# Editing an antibody against a DUF2267 domain-containing protein

The target is a DUF2267 domain-containing protein from Hyphomicrobiales.

Target sequence: MNEIISRIAAAAGISEETALEAVTIILNFLKKDGPQEEVDKVIAAMPGAENLVSAEERGGGMLGNMLGGAMGAMGALNKLTSAGLDMGEIQTVTRELVKVAREHAGDEIVDKVIDGIPGLGQIV

Starting antibody Fv, with each chain numbered sequentially (H: marks heavy-chain residues, L: light-chain residues, and target residues have no prefix): VH: QVQLVQSGGEVKKPGASVKVSCKASGYTSTFYLISWVRQAPGQGLEWMGWIMSAFGAANYEQKFQGRVTMTTDTSTGTAYMELRSLTSDDTAVYYCARQDLGNPKSGSSWENLVWGQGTTVTVSS VL: DIQLTQSPDSLAVSLGERATINCKSSQSLRAKLRDRNLLAWYQQKPGQPPKLLIYWASTRASGVPDRFSGSGSGTDFTLTISSLQAEDVAVYYCQQYNFEPWTFGGGTKVDIK

A model of the two together, with the target as the first chain:
Amino acid sequence: MNEIISRIAAAAGISEETALEAVTIILNFLKKDGPQEEVDKVIAAMPGAENLVSAEERGGGMLGNMLGGAMGAMGALNKLTSAGLDMGEIQTVTRELVKVAREHAGDEIVDKVIDGIPGLGQIV
Amino acid sequence: QVQLVQSGGEVKKPGASVKVSCKASGYTSTFYLISWVRQAPGQGLEWMGWIMSAFGAANYEQKFQGRVTMTTDTSTGTAYMELRSLTSDDTAVYYCARQDLGNPKSGSSWENLVWGQGTTVTVSS
Amino acid sequence: DIQLTQSPDSLAVSLGERATINCKSSQSLRAKLRDRNLLAWYQQKPGQPPKLLIYWASTRASGVPDRFSGSGSGTDFTLTISSLQAEDVAVYYCQQYNFEPWTFGGGTKVDIK
């Protein structure tokens, strides 16, 4: 996980502490609002990523799924902004994280995650 | 550079609705944020809400919840704000503000912030 | 909601003199992990939309004259116009974007003395 975070931090021009927080927020957003089976496979394939996802988000209840999508994306964006990231930095972190995910979990599974969240493909 | 052109001013009676348009001209992307801000005569700026083009996501200030609908049409580069059940307290200039989020550049996305010229809505009996 | 209190409500300053506008937030606007404060300053001239001057409390937007500067952190922020010009007659607003809903200060009217 440290190498993944260092790579993302370098790509976005941010500190490793900030990159770790950003990746944590994004992974929890994906776990809450993404297609659960595919997101779980991506998280399992990336070394240490499972430690960043909260137990609440891992559970992914029916209510959580019904509240996902548009409202989840706004929540994630607000958290990233409050952490101090600008939209350009958020986009770069997200794009680099997707590249890392493709390298570890393969394109097919990652494509299903992206396709399972309306609008995410426009960012990546 | 993107410019925002809003629809013309409107005079409305209490209880009616108004729909203000905000069209981007020039280069446009498909991923952007539109904020709606109003200003009553002699008053300060009041944030009403915002909408992201990509996720269909809108967030409204609580006082407008249930009366406002914000939408985007990315094929035309146009955003809309509809305010229903108008009262005289809704008399204001309504502004849209756009941040293009799809083209990262050096610096901040705040450098991409553009405001529309404003739309005057007058609610009188 | 985060309240932003601007002071003074109005200010009259002679041409070439310094104008100082304060904005106080009810909660810290400092970002969680970075030395950034999520506060912006706008200028609004009569009959015009707001114009962005400063973001991140102290970063001057492109095309904004050097006489405009922002400072402060946490809850206390200042916009300074180092040498007031005639074209600077306007109302100035602070705005926070750390917490939803985003909120504006009440505005400070700047006039020539």
């Amino acid at each position: 996980m440290n190498e993944i975070i260092s790579r993302i931090a370098a790509a976005a021009g941010i500190s490793e502490e900030t990159a770790l927080e950003a990746v944590t927020i994004i992974l929890n957003f994906l776990k809450k609002d993404g297609p659960q089976e595919e997101v779980d496979k991506v998280i399992a394939a990336m070394p240490g990523a499972e430690n960043l996802v909260s137990a609440e988000e891992r559970g992914g209840g029916m209510l959580g799924n019904m509240l996902g999508g548009a409202m989840g994306a706004m929540g994630a964006l607000n958290k990233l902004t409050s952490a101090g990231l600008d939209m350009g930095e958020i986009q770069t972190v997200t794009r680099e994280l997707v590249k890392v995910a493709r390298e570890h979990a393969g394109d097919e599974i990652v494509d299903k995650v992206i396709d399972g969240i309306p609008g995410l493909g426009q960012i990546v | 550079q993107v410019q925002l052109v809003q629809s013309g001013g409107e005079v409305k009676k209490p209880g009616a609705s108004v729909k203000v348009s905000c069209k981007a001209s020039g280069y446009t992307s498909t991923f952007y944020l539109i904020s709606w801000v109003r200003q009553a005569p002699g008053q300060g700026l009041e944030w009403m809400g915002w909408i992201m083009s990509a996720f269909g996501a809108a967030n409204y200030e609580q006082k407008f919840q249930g009366r406002v609908t914000m939408t985007t049409d990315t094929s035309t580069g146009t955003a809309y704000m509809e305010l229903r059940s108008l009262t005289s307290d809704d008399t204001a200039v309504y502004y849209c503000a756009r941040q293009d989020l799809g083209n990262p550049k050096s610096g901040s996305s705040w450098e991409n912030l553009v405001w529309g010229q404003g739309t005057t809505v007058t609610v009188s009996s | 909601d985060i309240q932003l209190t601007q002071s003074p409500d109005s200010l009259a300053v002679s041409l070439g003199e310094r104008a100082t506008i304060n904005c106080k937030s009810s909660q810290s606007l400092r970002a969680k992990l970075r030395d950034r404060n999520l506060l912006a300053w706008y200028q609004q001239k009569p009959g015009q939309p707001p114009k962005l001057l400063i973001y991140w409390a102290s970063t001057r937007a492109s095309g904004v004259p050097d006489r405009f500067s922002g400072s402060g952190s946490g809850t206390d922020f200042t916009l300074t116009i180092s040498s007031l010009q005639a074209e600077d007659v306007a109302v100035y607003y602070c705005q926070q974007y750390n917490f939803e809903p985003w909120t504006f200060g009440g505005g400070t009217k700047v006039d020539i003395k």

Every structure and outcome here is a computed prediction, not a laboratory measurement.

## Variant 1: L:N98→R

With L:N98→R, the binder is likely on par with the current lead, the starting design. In CDR-L3, L:N98 hydrogen bonds to S82 through both backbone and side chain. Arginine keeps only the backbone bond, while several heavy-chain contacts come and go. The side-chain bond seems dispensable in this setting, but the edit brings no advantage and is not kept.

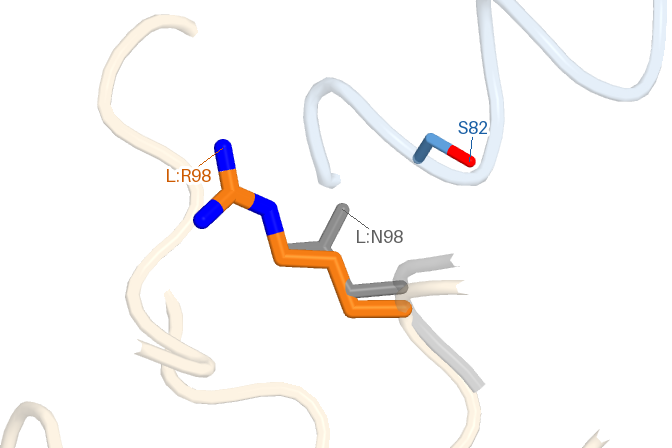
L:N98→R beside S82, with the old side chain in gray, the new one in orange and target residues in blue. The close-ups each come from a single predicted structure, whose polar contacts are dashed; the text counts only contacts that most of the models share.

## Variant 2: L:L38→F

If we introduce L:L38→F, we see looser predicted binding. This CDR-L1 leucine rests against T81. Phenylalanine also reaches S82 and G84, but L:N98 loses both bonds to S82 and H:S109 stops packing on M87. The ring may crowd its neighbors, costing more than it adds. Leucine stays.

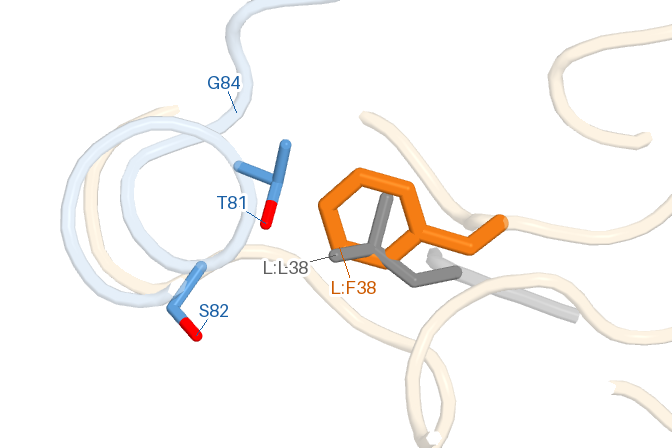
L:L38→F with target residues T81, S82 and G84.

## Variant 3: L:L33→F and L:R36→Q

The predicted affinity of the L:L33→F, L:R36→Q variant falls sharply. In CDR-L1, L:L33 packs against E17 and E21 and shares a backbone hydrogen bond with A83. L:R36 bonds to the G84 backbone and forms a salt bridge with E89.

The variant cannot be placed reliably on the target, so its contacts are unknown. Added bulk, lost charge or both could be responsible, and both edits are dropped.

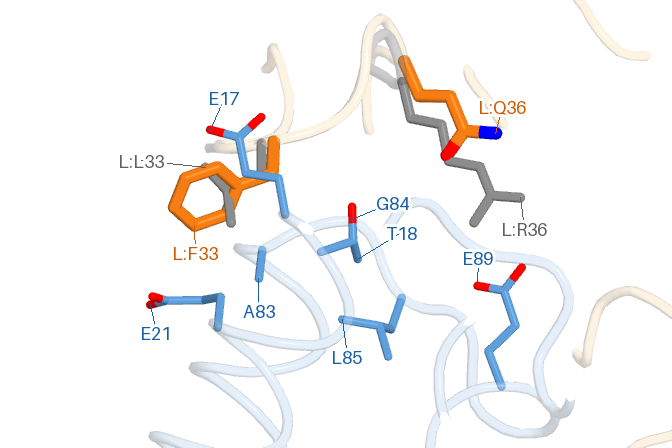
L:L33→F and L:R36→Q with target residues including E17, E21, A83, G84 and E89.

## Variant 4: H:W50→S and L:K32→Q

H:W50→S with L:K32→Q likely makes a better binder than the current lead. The CDR-H2 tryptophan lies against M74 and L77, whereas serine only grazes M74. In CDR-L1, glutamine gives up the lysine's salt bridge to E21 but keeps the backbone bond to S82.

These are contact losses, so they do not explain the gain. Removing the large ring may let the surfaces settle together, though neither edit is tested alone. Both are carried forward.

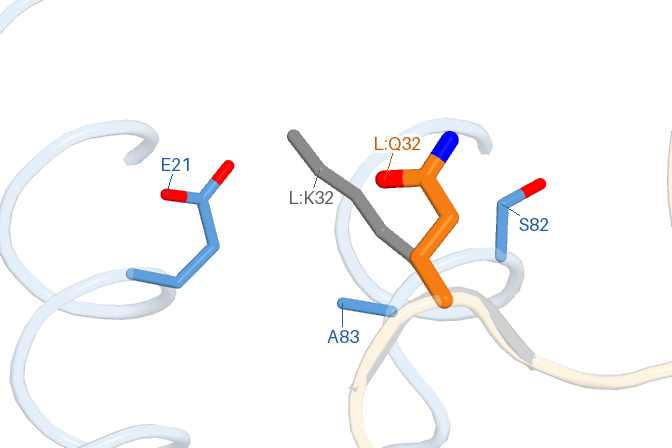
L:K32→Q with target residues E21, S82 and A83.

## Variant 5: H:L33→V and L:E100→T

Introducing H:L33→V and L:E100→T leaves predicted binding steady. At the CDR-H1 position, packing shifts from M74 to M87. In CDR-L3, L:E100 packs against N78 and hydrogen bonds to it, while the shorter threonine hardly reaches it. New bonds from H:S108 and H:S109 to D86 may compensate. The current lead is unchanged.

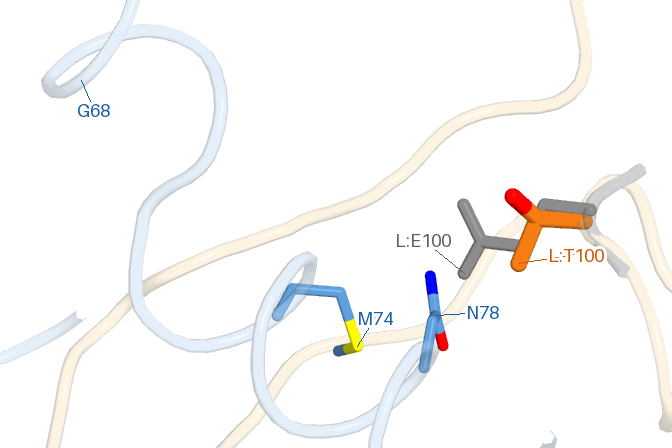
L:E100→T with target residues G68, M74 and N78.

## Variant 6: H:F55→Y and H:S108→V

The H:F55→Y, H:S108→V variant maintains its predicted affinity. H:F55, in CDR-H2, sits in a hydrophobic patch formed by F29, A73, I117, G119, L120 and I123. Tyrosine retains only A73 from that set, but packs on P118 and bonds to its backbone, while H:F31 gains contacts with G119 and Q122. In CDR-H3, both serine and valine merely brush D86. The exchanges appear to balance, and neither edit is kept.

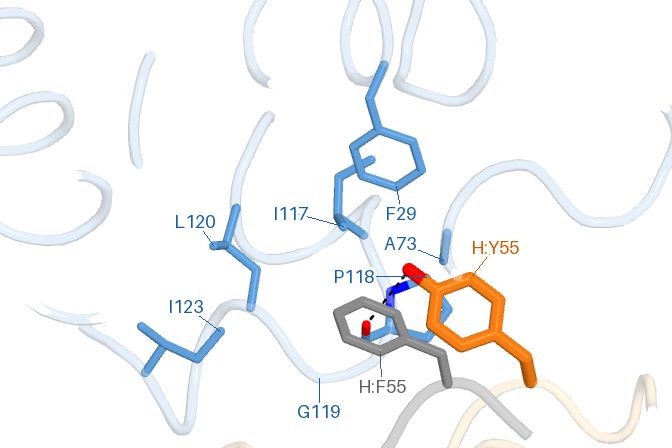
H:F55→Y with target residues including F29, A73, I117, P118, L120 and I123.

## Variant 7: H:L101→F

H:L101→F likely gives a better binder than the current lead. This CDR-H3 leucine packs only on M87, whereas phenylalanine spans L77, M87 and Q91. Nearby, H:L33 reaches L77, H:Q99 reaches M87 and H:S108 bonds to D86.

A broad nonpolar ring suits leucine and methionine neighbors, and it probably fills space that the smaller side chain leaves open. This single edit earns the credit and joins the current lead.

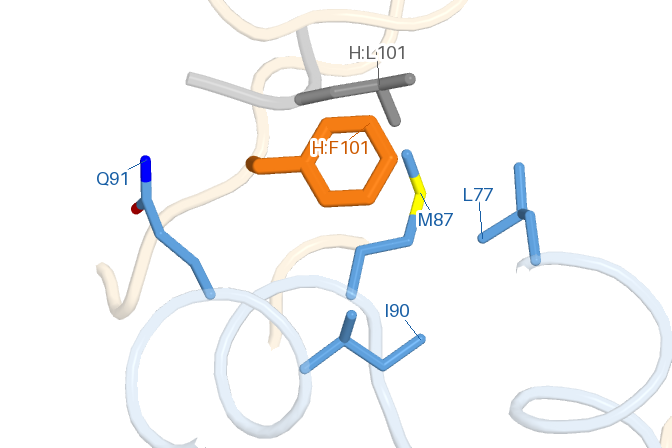
H:L101→F with target residues L77, M87, I90 and Q91.

## Variant 8: H:F101→Y

If we introduce H:F101→Y, the model predicts looser binding. Tyrosine holds M87 but loses L77 and Q91. H:L33 also comes away from M74 and L77, and H:M52 from A73. The only chemical difference is a hydroxyl, which probably fits poorly in these greasy surroundings and displaces the ring. Phenylalanine is retained.

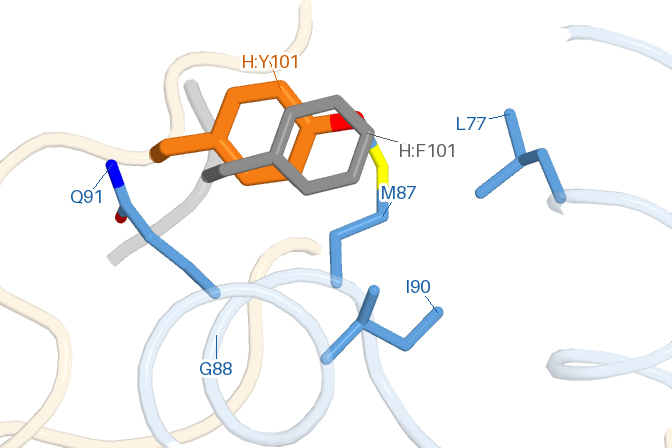
H:F101→Y with target residues including L77, M87 and Q91.

## Variant 9: L:Q32→R and L:E100→L

Predicted affinity increases for the L:Q32→R, L:E100→L variant. Arginine keeps the glutamine's contacts with S82 and adds a salt bridge to E21, a bond to the K79 backbone and packing on A83. Its guanidinium group can serve several polar partners at once.

Leucine gives up the glutamate's side-chain bond to N78 but still packs there, bonds to it through the backbone and reaches the nonpolar M74. H:P104 also gains packing on G88 and T92. Either edit could drive the improvement, and both are carried forward.

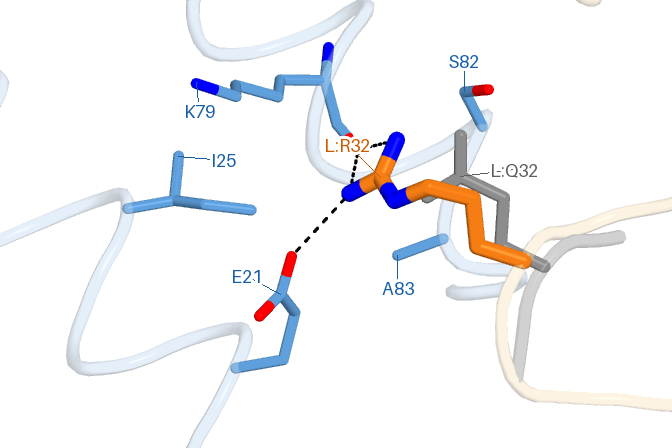
L:Q32→R with target residues E21, I25, K79, S82 and A83.

## Variant 10: H:S50→W and H:P104→V

H:S50→W with H:P104→V likely makes a much poorer binder than the current lead. The restored tryptophan packs on M74, but H:L33 loses M74 and M87, and H:Q99 loses M87. In CDR-H3, H:P104 lies against G88, E89 and T92, while valine finds no stable contact.

Proline may hold the loop in shape, and tryptophan may obstruct its neighbors. Their effects cannot be separated here, and both edits are discarded.

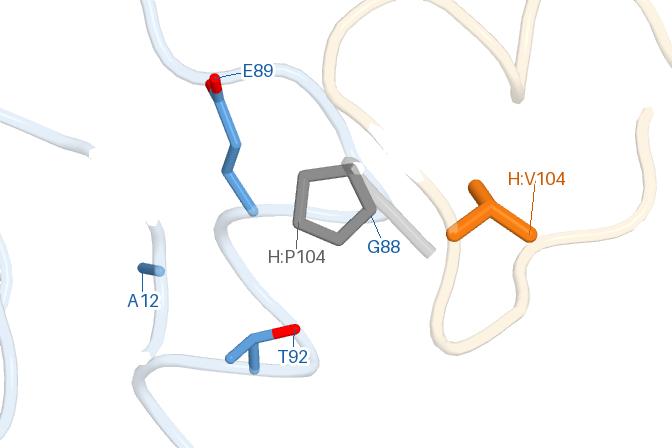
H:P104→V with target residues A12, G88, E89 and T92.

## Variant 11: L:L38→H

Introducing L:L38→H loosens predicted binding. Histidine keeps the packing on T81, bonds to its backbone and touches S82. However, H:F101 loses a backbone bond to G88 and H:P104 loses T92. As with phenylalanine here, a ring gains local contacts while others disappear, suggesting that it shifts how the antibody sits. Leucine again stays.

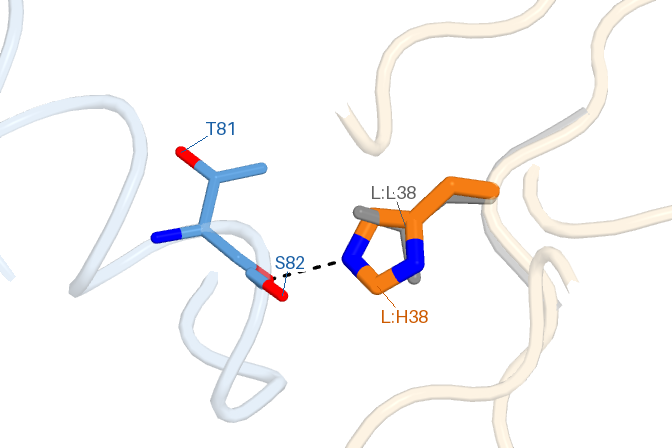
L:L38→H with target residues T81 and S82.

## Variant 12: H:F101→L and L:R32→K

The H:F101→L, L:R32→K variant shows a large drop in predicted affinity. Both positions return to their starting residues. Leucine keeps only M87, losing L77, Q91 and the backbone bond to G88, and neighboring H:G102 loses its bond to Q91. Lysine preserves the E21 salt bridge and S82 backbone bond, but not the contacts with K79 and A83.

Variant 7 suggests that losing phenylalanine accounts for some of the drop, while the lysine's share is uncertain. Neither reversal is kept.

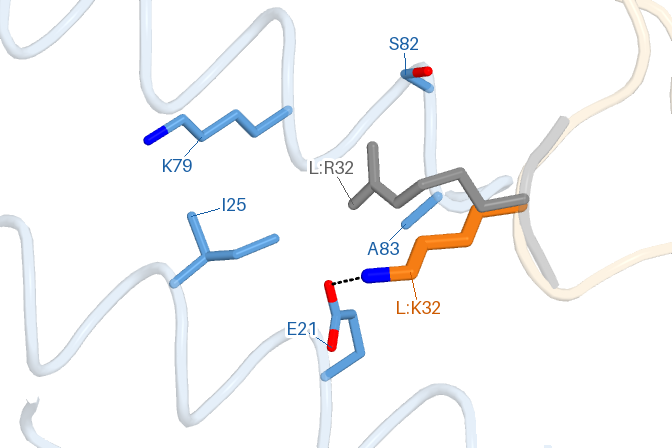
L:R32→K with target residues E21, I25, K79, S82 and A83.

## Variant 13: H:F55→W and H:S108→T

With H:F55→W and H:S108→T, the binder is likely poorer than the current lead. Tryptophan covers the same hydrophobic patch as phenylalanine and adds a backbone bond to P118. Threonine loses the serine's bond to D86. Elsewhere in CDR-H3, H:P104 leaves G88 and T92, and H:S109 loses its bond to the M87 backbone. The losses cluster in that loop, but either edit could cause them. Both are set aside.

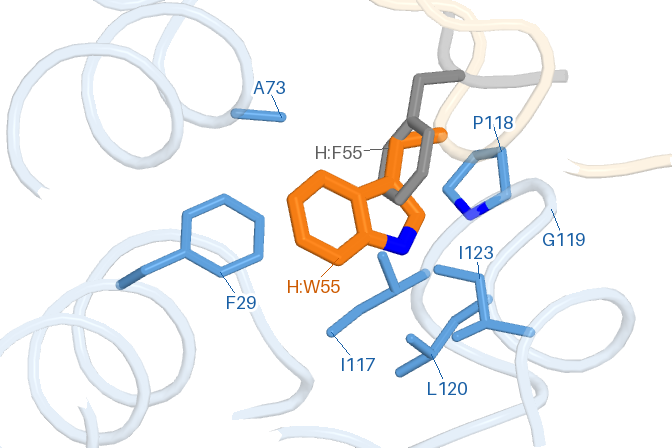
H:F55→W with target residues including F29, A73, I117, P118, L120 and I123.

## Variant 14: H:G102→L and L:N98→K

If we introduce H:G102→L and L:N98→K, we expect looser binding. The CDR-H3 glycine bonds to Q91 through its backbone. Leucine makes only glancing contact, and H:F101 loses its bond to G88, perhaps because the loop needs glycine's flexibility or small size.

Lysine trades the asparagine's side-chain bond to S82 for a backbone bond and packing, while L:R32 loses its bond to K79. Neither edit is isolated, and the current lead stands.

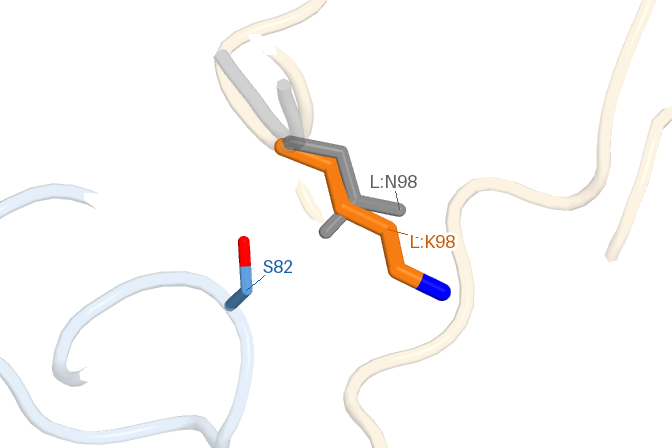
L:N98→K beside target residue S82.

## The final design

The best design overall is variant 9, which is predicted to bind far better than the start and has a confidently modelled interface. Its net edits are H:W50→S, H:L101→F, L:K32→R and L:E100→L.

Final sequence: VH: QVQLVQSGGEVKKPGASVKVSCKASGYTSTFYLISWVRQAPGQGLEWMGSIMSAFGAANYEQKFQGRVTMTTDTSTGTAYMELRSLTSDDTAVYYCARQDFGNPKSGSSWENLVWGQGTTVTVSS VL: DIQLTQSPDSLAVSLGERATINCKSSQSLRARLRDRNLLAWYQQKPGQPPKLLIYWASTRASGVPDRFSGSGSGTDFTLTISSLQAEDVAVYYCQQYNFLPWTFGGGTKVDIK

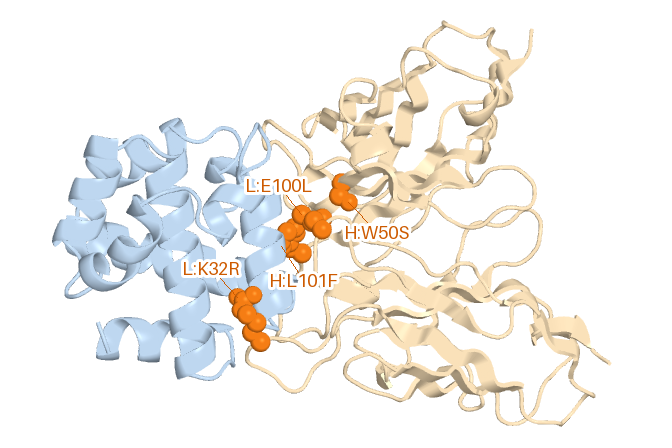
The whole final complex, with the target in pale blue, the binder in pale orange and side chains that differ from the start as orange spheres.

## What this target wants from a binder

The predictions favor nonpolar side chains against M74, L77 and M87. The clearest case is H:F101, which outperforms both leucine and tyrosine. H:L33 and L:L100 extend this packing, and the best designs have a small serine at H:50. H:F55 covers a second hydrophobic patch around F29, I117, L120 and I123, where tyrosine appears tolerated.

On the polar side, the favored design sets positive charges against glutamates, with L:R32 facing E21, and L:R34 and L:R36 facing E89. CDR-L1 also bonds to the target backbone from S82 to G84. In CDR-H3, it keeps H:G102 and H:P104 against the helix spanning G88 to T92, and small hydroxyl side chains at H:S108 and H:S109 for D86.

The predictions argue against a ring at L:38 or a hydroxyl on the H:101 ring. Paired edits also suggest caution in disturbing L:L33, L:R36, H:G102, H:P104 or H:S108, or in restoring tryptophan at H:50, although the individual costs are unresolved. Extra contacts at an edited residue are not enough, and the predictions tend to favor edits that also preserve the packing and hydrogen bonds of CDR-H3.